# Fitting a nanobody to a bacterial GYD family protein

A lone lysine stands between two threonines on a strand of the target, a bacterial GYD family protein. Nearby lies a helix rich in alanine and valine.

Target sequence: MALYMTQFSYSSDAWAALAKRPEDRGKVFGALVERFGGKFHDIYYCFGDYDGLVMYEAPDNATAAAIVVAATSPGHLKATKTTPLFTMSDAMELLRRAGGVSYRAPA

Starting nanobody (VHH): QLQLVESGGGLVQAGGSMRLSCAASGSLGNSLVGWHRQAPGKQRELVAAIRRGKPIYDDSVKGRFTISRDNTKNTVYLQMNSLKVEDTAVYYCARHDFDWQSLKSYWGQGTQVTVSS

Structure prediction before any mutation:
Amino acid sequence: MALYMTQFSYSSDAWAALAKRPEDRGKVFGALVERFGGKFHDIYYCFGDYDGLVMYEAPDNATAAAIVVAATSPGHLKATKTTPLFTMSDAMELLRRAGGVSYRAPA
Amino acid sequence: QLQLVESGGGLVQAGGSMRLSCAASGSLGNSLVGWHRQAPGKQRELVAAIRRGKPIYDDSVKGRFTISRDNTKNTVYLQMNSLKVEDTAVYYCARHDFDWQSLKSYWGQGTQVTVSS
Repeated sequence: MALYMTQFSYSSDAWAALAKRPEDRGKVFGALVERFGGKFHDIYYCFGDYDGLVMYEAPDNATAAAIVVAATSPGHLKATKTTPLFTMSDAMELLRRAGGVSYRAPA
Repeated sequence: QLQLVESGGGLVQAGGSMRLSCAASGSLGNSLVGWHRQAPGKQRELVAAIRRGKPIYDDSVKGRFTISRDNTKNTVYLQMNSLKVEDTAVYYCARHDFDWQSLKSYWGQGTQVTVSS
């Protein structure tokens, strides 16, 4: 299982619908993730270029892509950006491996 | 522009089979390609997708539907077996590109599949 973050933005129509009838989009997205054999963690709404983000696990990159495609299928999201994540444990191992190897920069 | 053209839809009895085809005007490359459907009064949903020979299916069609692609013909297929009335929908072919982690999708016009009891 690998960890992913997907940032998302709603269309204007989706925002209007949510303002009229607020709902927990984390529950809906979480159910989708579980259908693909993943694990949903959290959803957050935020300020900035995106409207929010979801944190979840999926078996591999192809499954994470399929989850994102499924989530965008209704057409209510105007943008998404999916970033594979490394836990601190993963990062420590990657750094340990990198520190054992040298690389010559171009001169 | 990439164009996607679906064919093979129509009327079929419950329990029957049908094969959908999607012809692309250009290379499908390493893109994730798939089939989505929209039943009357419902939102469009993913049915099946495939990338580099690795298919993924919605649970509702697993074991009944098979997605495949022929890169030499730039064509994607959906073999639908043991069809149920609830499979009635407009079926859309789609190509999904992740460009710098962002998703861009290309859609066909759709083909109607009607399953009668």

Every structure here is a model, and every effect on binding comes from a computed score rather than a measurement. Residues are numbered sequentially along each chain, not by an antibody scheme, and all substitutions are in the binder.

## CDR3 and the target strand

What does Leu103 to Phe, in CDR3, do to the starting design? Predicted binding is reduced. Neither version can be placed reliably on the target, so contacts cannot explain the difference, and the start remains the current lead.

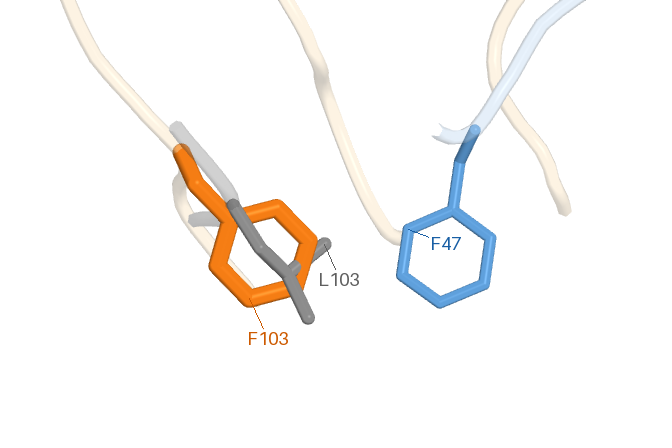
Leu103 to Phe near target Phe47, with the old binder laid onto the new pose, the old side chain gray, the new one orange and the target residue blue. Dashes in these pictures mark polar contacts in a single prediction; the description keeps to bonds found in a majority of the models.

How does Gln101 to Gly fare in the same loop? It is far superior by the score and becomes the current lead. The nanobody now has a credible placement, with the backbone of Gly101 hydrogen-bonded to that of target Thr82. Lacking a side chain, glycine probably lets the loop lie close against the strand.

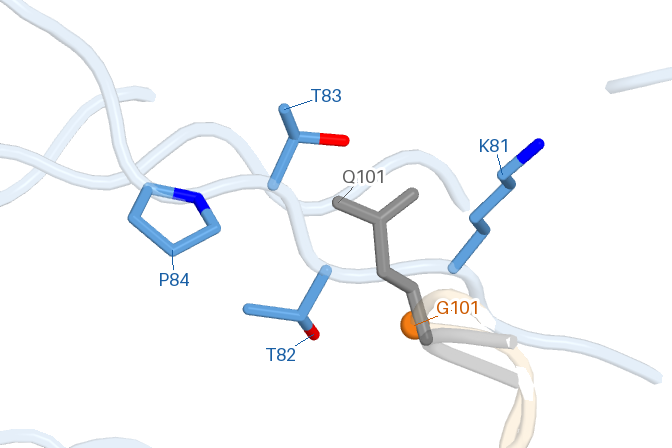
Gln101 to Gly, with target Lys81, Thr82, Thr83 and Pro84.

What follows from Gly101 to Asn? Predicted affinity decreases sharply. The backbone bond to target Thr82 is gone, and asparagine only grazes target Tyr50, Thr80 and Lys81. Glycine stays.

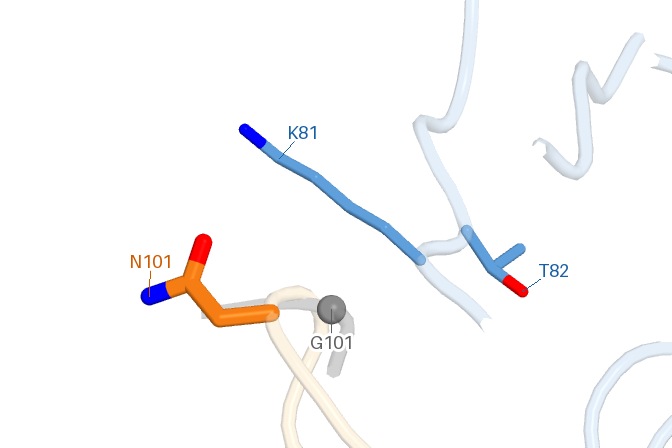
Gly101 to Asn, with target Lys81 and Thr82.

What about Ser102 to Arg, one position along? This design outperforms the current lead in silico and replaces it. Serine only brushes target Tyr50, Thr80 and Lys81, whereas arginine rests against Lys81. Packing between the long side chains may outweigh their like charges. The contacts explain the gain only partly, since binder Arg44 and Glu45 lose backbone hydrogen bonds to target Ser73, and binder Leu46 leaves target Val69.

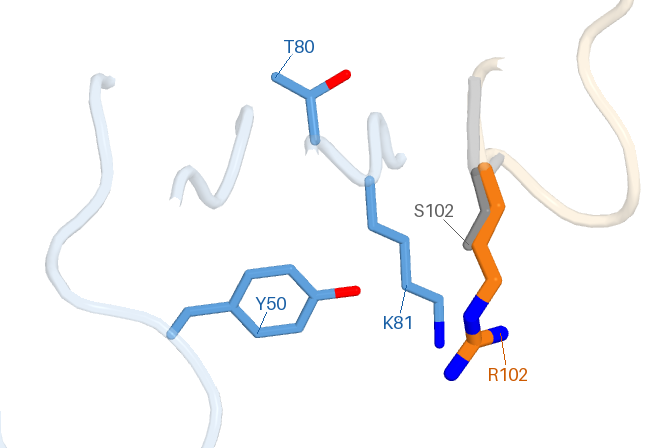
Ser102 to Arg, with target Tyr50, Thr80 and Lys81.

With Arg102 in place, what does Gly101 to Gln do? It is expected to hurt badly. Glutamine keeps the backbone bond to target Thr82 and even packs against that residue, although binder Ile56 loses target Thr63. The hydrogen bond alone therefore seems insufficient to explain glycine's advantage.

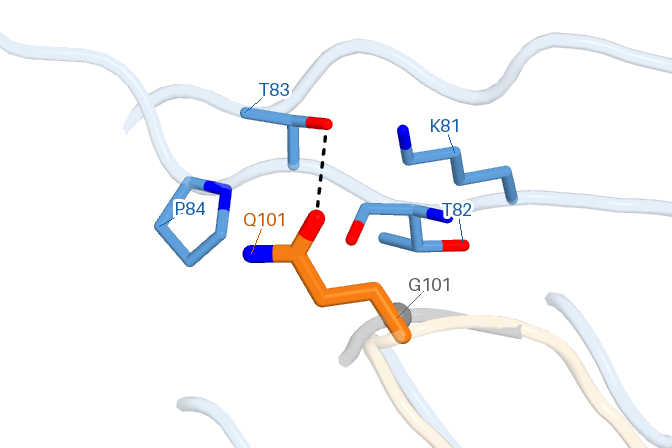
Gly101 to Gln, with target Lys81 through Pro84.

And Gly101 to Asn in this background? The design is far inferior by the score. Once more the bond to target Thr82 gives way to glancing contacts with Tyr50, Thr80 and Lys81, and Gly101 is retained.

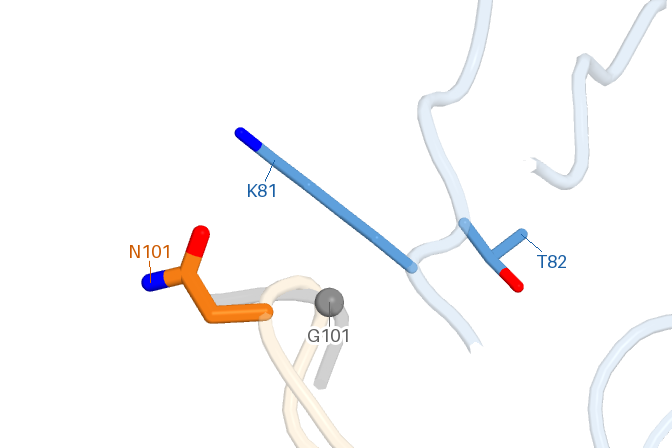
Gly101 to Asn, beside target Lys81 and Thr82.

## Around the target's charged residues

Does Lys54 to Arg, in CDR2, make a difference? Predicted binding is essentially unchanged, so lysine stays. Both positive side chains form a salt bridge with target Asp60. Arginine adds packing against target Ala62 and a hydrogen bond to Thr63, but binder Ile56 loses its contact with that threonine, perhaps cancelling the gain.

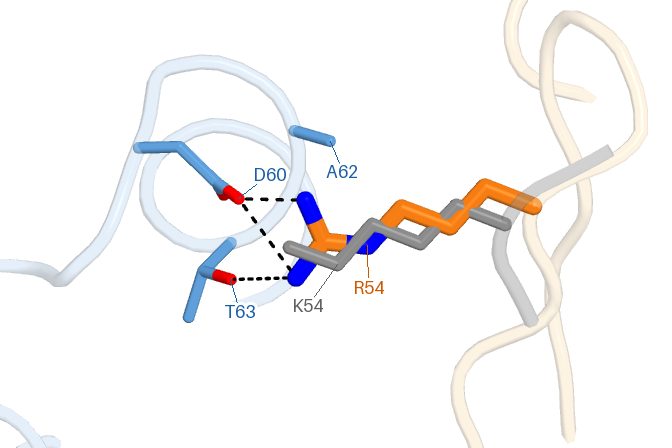
Lys54 to Arg, with target Asp60, Ala62 and Thr63.

How does Gly101 to Glu compare with the current lead? It underperforms by a wide margin in silico. Glutamate trades the backbone bond to target Thr82 for a salt bridge with target Lys81, which binder Arg102 no longer lies against. New contacts from binder Arg44, Phe98 and Trp100 to target Ser73, Thr82 and Asn61, respectively, do not compensate. Since Asn, Gln and Glu all fare poorly, the loop probably needs glycine's small size or backbone freedom.

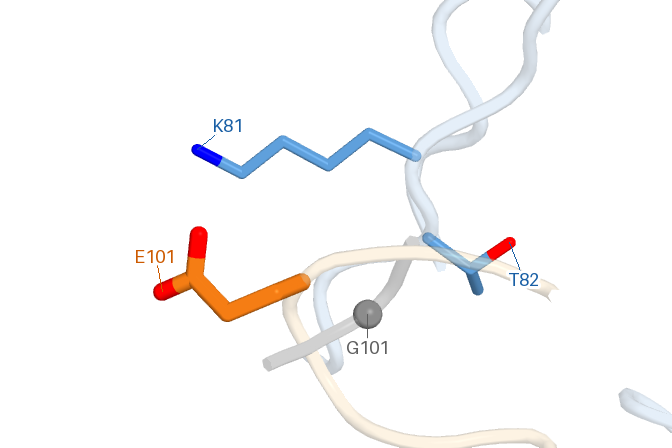
Gly101 to Glu, with target Lys81 and Thr82.

What is the effect of Asp58 to Ser in CDR2? Predicted affinity decreases, and aspartate is kept. It sits just within reach of target Arg35, while serine finds no consistent partner. Binder Lys54 and Ile56 also lose target Asp60 and Thr63, respectively, suggesting that CDR2 is less well seated.

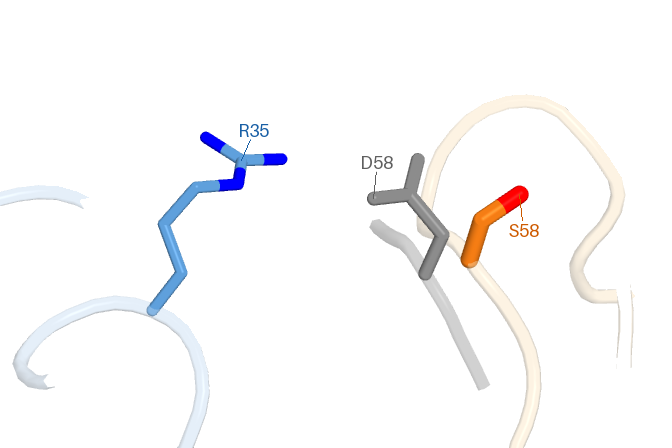
Asp58 to Ser, with target Arg35.

What if the substitution is Asp58 to Tyr? The design is about level by the score and is not adopted. The ring turns a marginal contact with target Arg35 into packing, while binder Ile56 loses target Thr63. A negative charge thus seems dispensable here if the side chain can still reach the arginine.

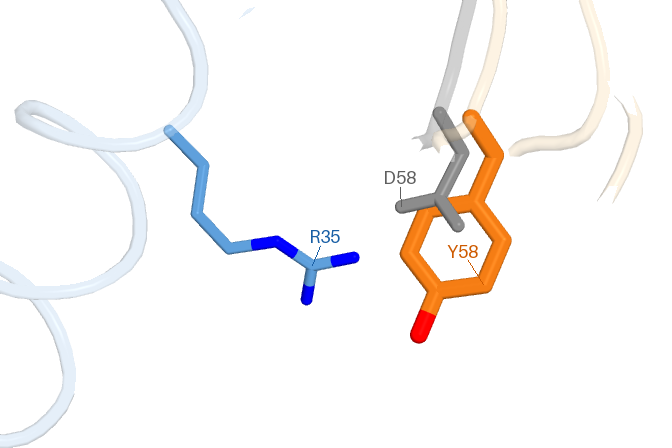
Asp58 to Tyr, with target Arg35.

## The hydrophobic helix face

How does the current lead respond to Leu103 to Phe? Predicted binding is greatly reduced. Leucine nestles against target Thr72 and shares a backbone hydrogen bond with target Thr80. With phenylalanine, no dependable binding arrangement emerges, possibly because the rigid ring fits poorly between helix and strand.

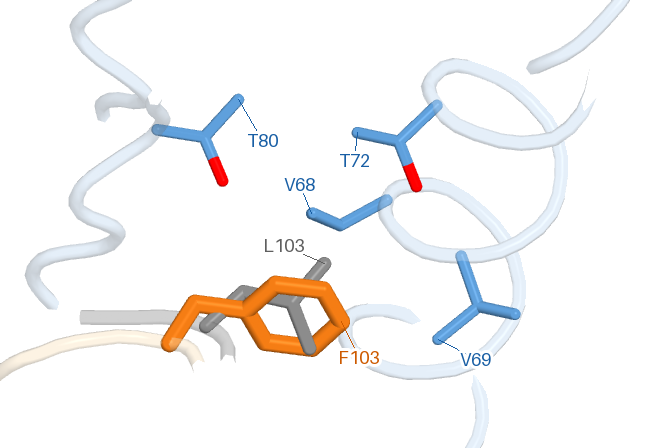
Leu103 to Phe, with the variant laid onto the earlier design's pose beside target Val68, Val69, Thr72 and Thr80.

What comes of Ile56 to Leu in CDR2? Predicted affinity holds about steady, and isoleucine stays. It lies against target Phe36, Thr63 and Ala66, whereas leucine only skims Ala62 and Ala66. Binder Leu46 regains target Val69, which may offset the looser fit.

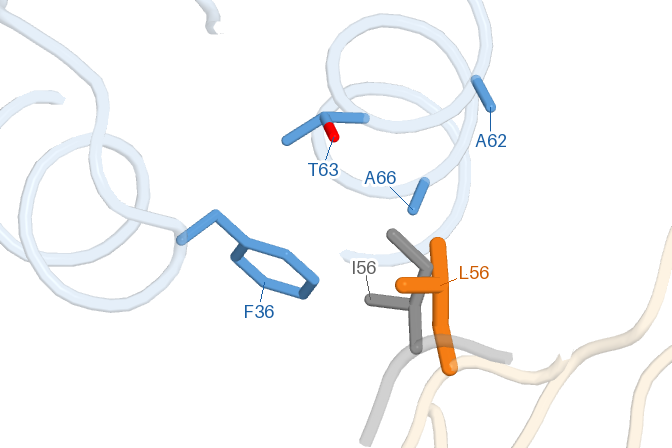
Ile56 to Leu, with target Phe36, Ala62, Thr63 and Ala66.

Where does His96 to Phe, at the base of CDR3, rank? It is far inferior by the score. Both rings contact target Val69, but with phenylalanine the nanobody shifts, separating binder Lys54 from target Asp60 and binder Ile56 from target Thr63. The smaller, polar histidine may help set the binder's orientation.

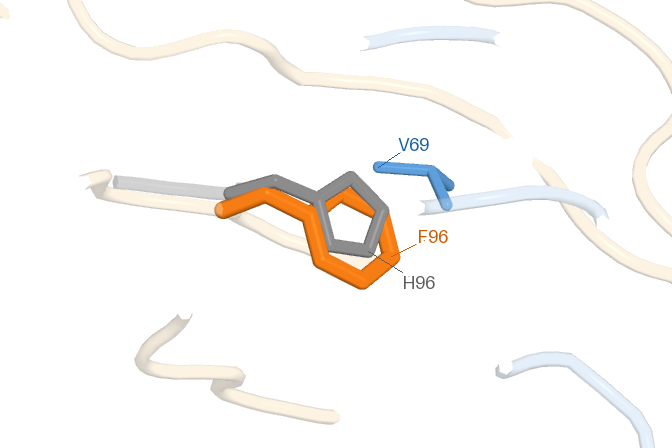
His96 to Phe, with target Val69.

## CDR3 and CDR2 across the site

What happens with Trp100 to Asp in CDR3? Predicted affinity increases, making this design the current lead. Tryptophan scarcely meets target Lys81, but aspartate forms a salt bridge with it. That pairing apparently outweighs the loss of the bridge between binder Lys54 and target Asp60. Unlike glutamate at 101, it supplies the opposite charge while preserving the glycine.

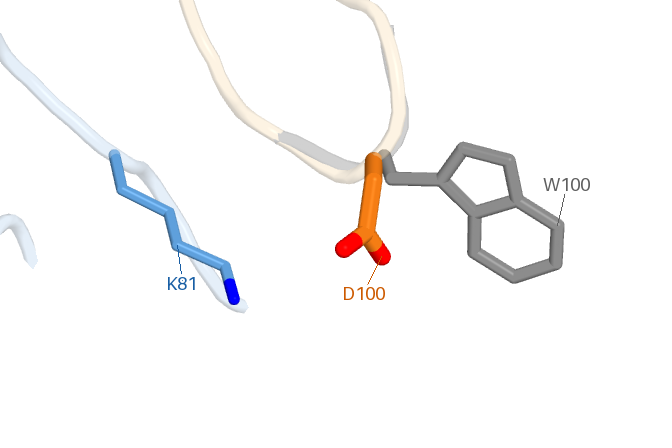
Trp100 to Asp, with target Lys81.

How much does Arg51 to Val in CDR2 matter? It is expected neither to help nor to hurt, and is set aside. Arginine has no lasting contact with the target, and valine's new packing against target Ala62 seems to add little.

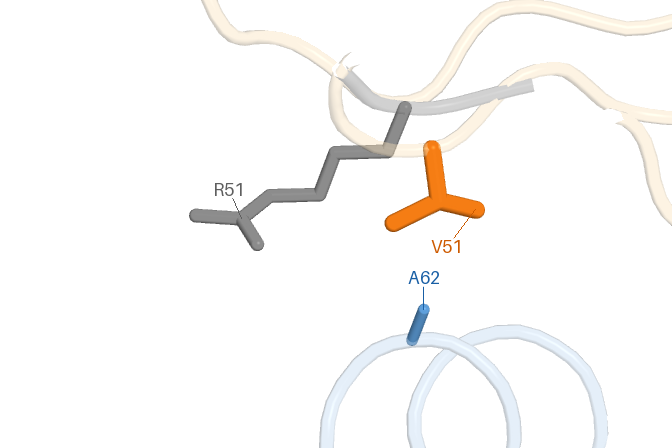
Arg51 to Val, with target Ala62.

What about the neighbouring charge reversal, Arg52 to Glu? Predicted binding is about the same, so arginine remains. Neither side chain holds on to the target, which probably explains the indifference to charge.

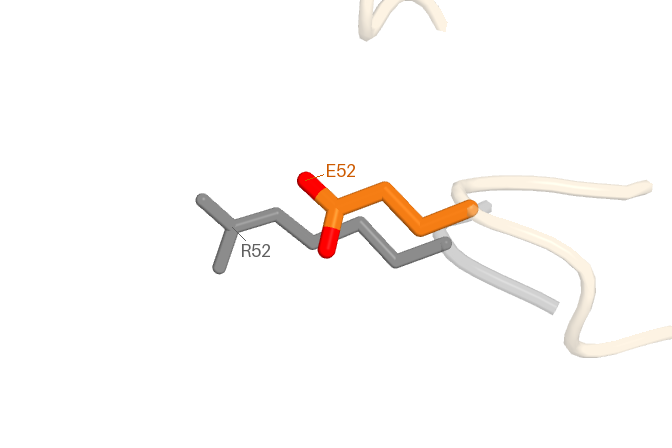
Arg52 to Glu, with no target residue close enough to draw.

How does Asp58 to Tyr fare now that Asp100 is present? It roughly matches the current lead in silico and is not carried forward. Where aspartate hardly reaches target Arg35, tyrosine both packs against it and hydrogen-bonds to it. Binder Lys54 recovers its bridge to target Asp60, while binder Leu46 loses target Ala66. The added contacts bring no clear predicted benefit.

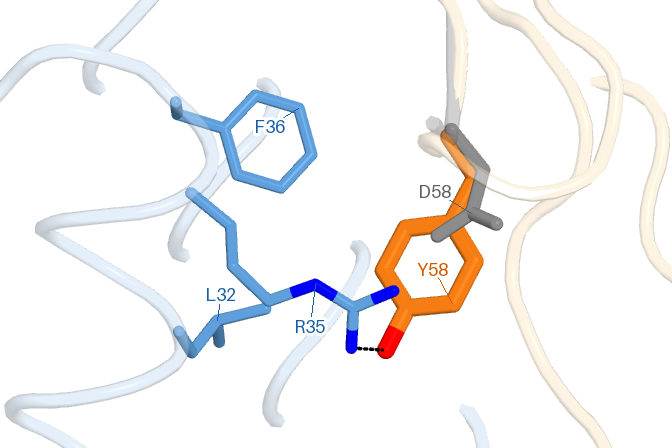
Asp58 to Tyr, with target Leu32, Arg35 and Phe36.

What does Leu103 to Tyr do? The design underperforms in silico. Tyrosine keeps leucine's packing against target Thr72 and the backbone bond to Thr80, adding a hydrogen bond to Thr72 and contact with Val68. Binder Leu46 also gains target Val69. These contacts do not explain the decline, although the phenylalanine designs likewise suggest that an aromatic ring suits this position poorly.

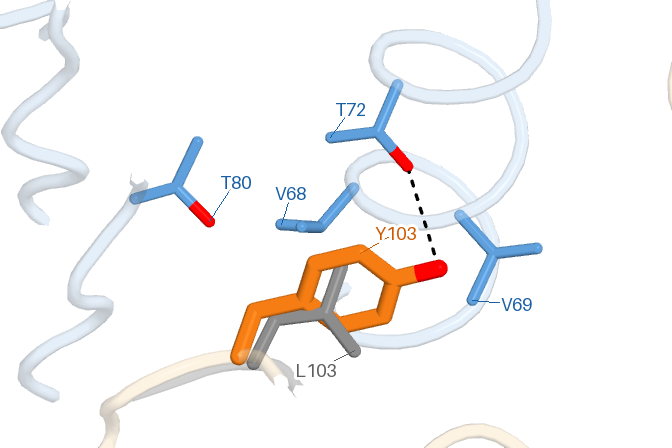
Leu103 to Tyr, with target Val68, Val69, Thr72 and Thr80.

## The whole interface

The best design overall carries Trp100 to Asp, Gln101 to Gly and Ser102 to Arg, and is far superior to the start by the score.

Its sequence: QLQLVESGGGLVQAGGSMRLSCAASGSLGNSLVGWHRQAPGKQRELVAAIRRGKPIYDDSVKGRFTISRDNTKNTVYLQMNSLKVEDTAVYYCARHDFDDGRLKSYWGQGTQVTVSS

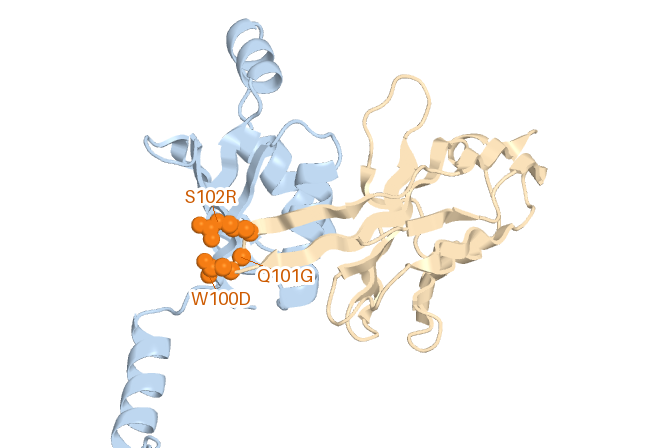
The final complex, with the target pale blue, the binder pale orange and the side chains that differ from the start as orange spheres.

The predictions favor a CDR3 that lies along the target strand, with backbone hydrogen bonds from binder Gly101 to target Thr82 and from binder Leu103 to target Thr80. They prefer glycine at 101 and leucine at 103, which rests against target Thr72. Target Lys81 is best met by aspartate at binder position 100 for a salt bridge and by arginine at 102, apparently for packing.

In the model, binder Leu32, Leu46, Ile56, His96 and Phe98 cover the nonpolar helix face around target Ala66 and Val69. Framework His36 and Arg44 hydrogen-bond to target Ser73, and framework Gln43 touches target Pro74. Of these binder positions, only 56 and 96 are varied: the first tolerates another aliphatic side chain, while the second favors histidine.

CDR2 allows more freedom, accepting the substitutions tried at 51, 52 and 54, and either aspartate or tyrosine at 58. The predictions argue against Asn, Gln or Glu at 101, Phe or Tyr at 103, Phe at 96 and Ser at 58, even where the new side chain makes extra contacts.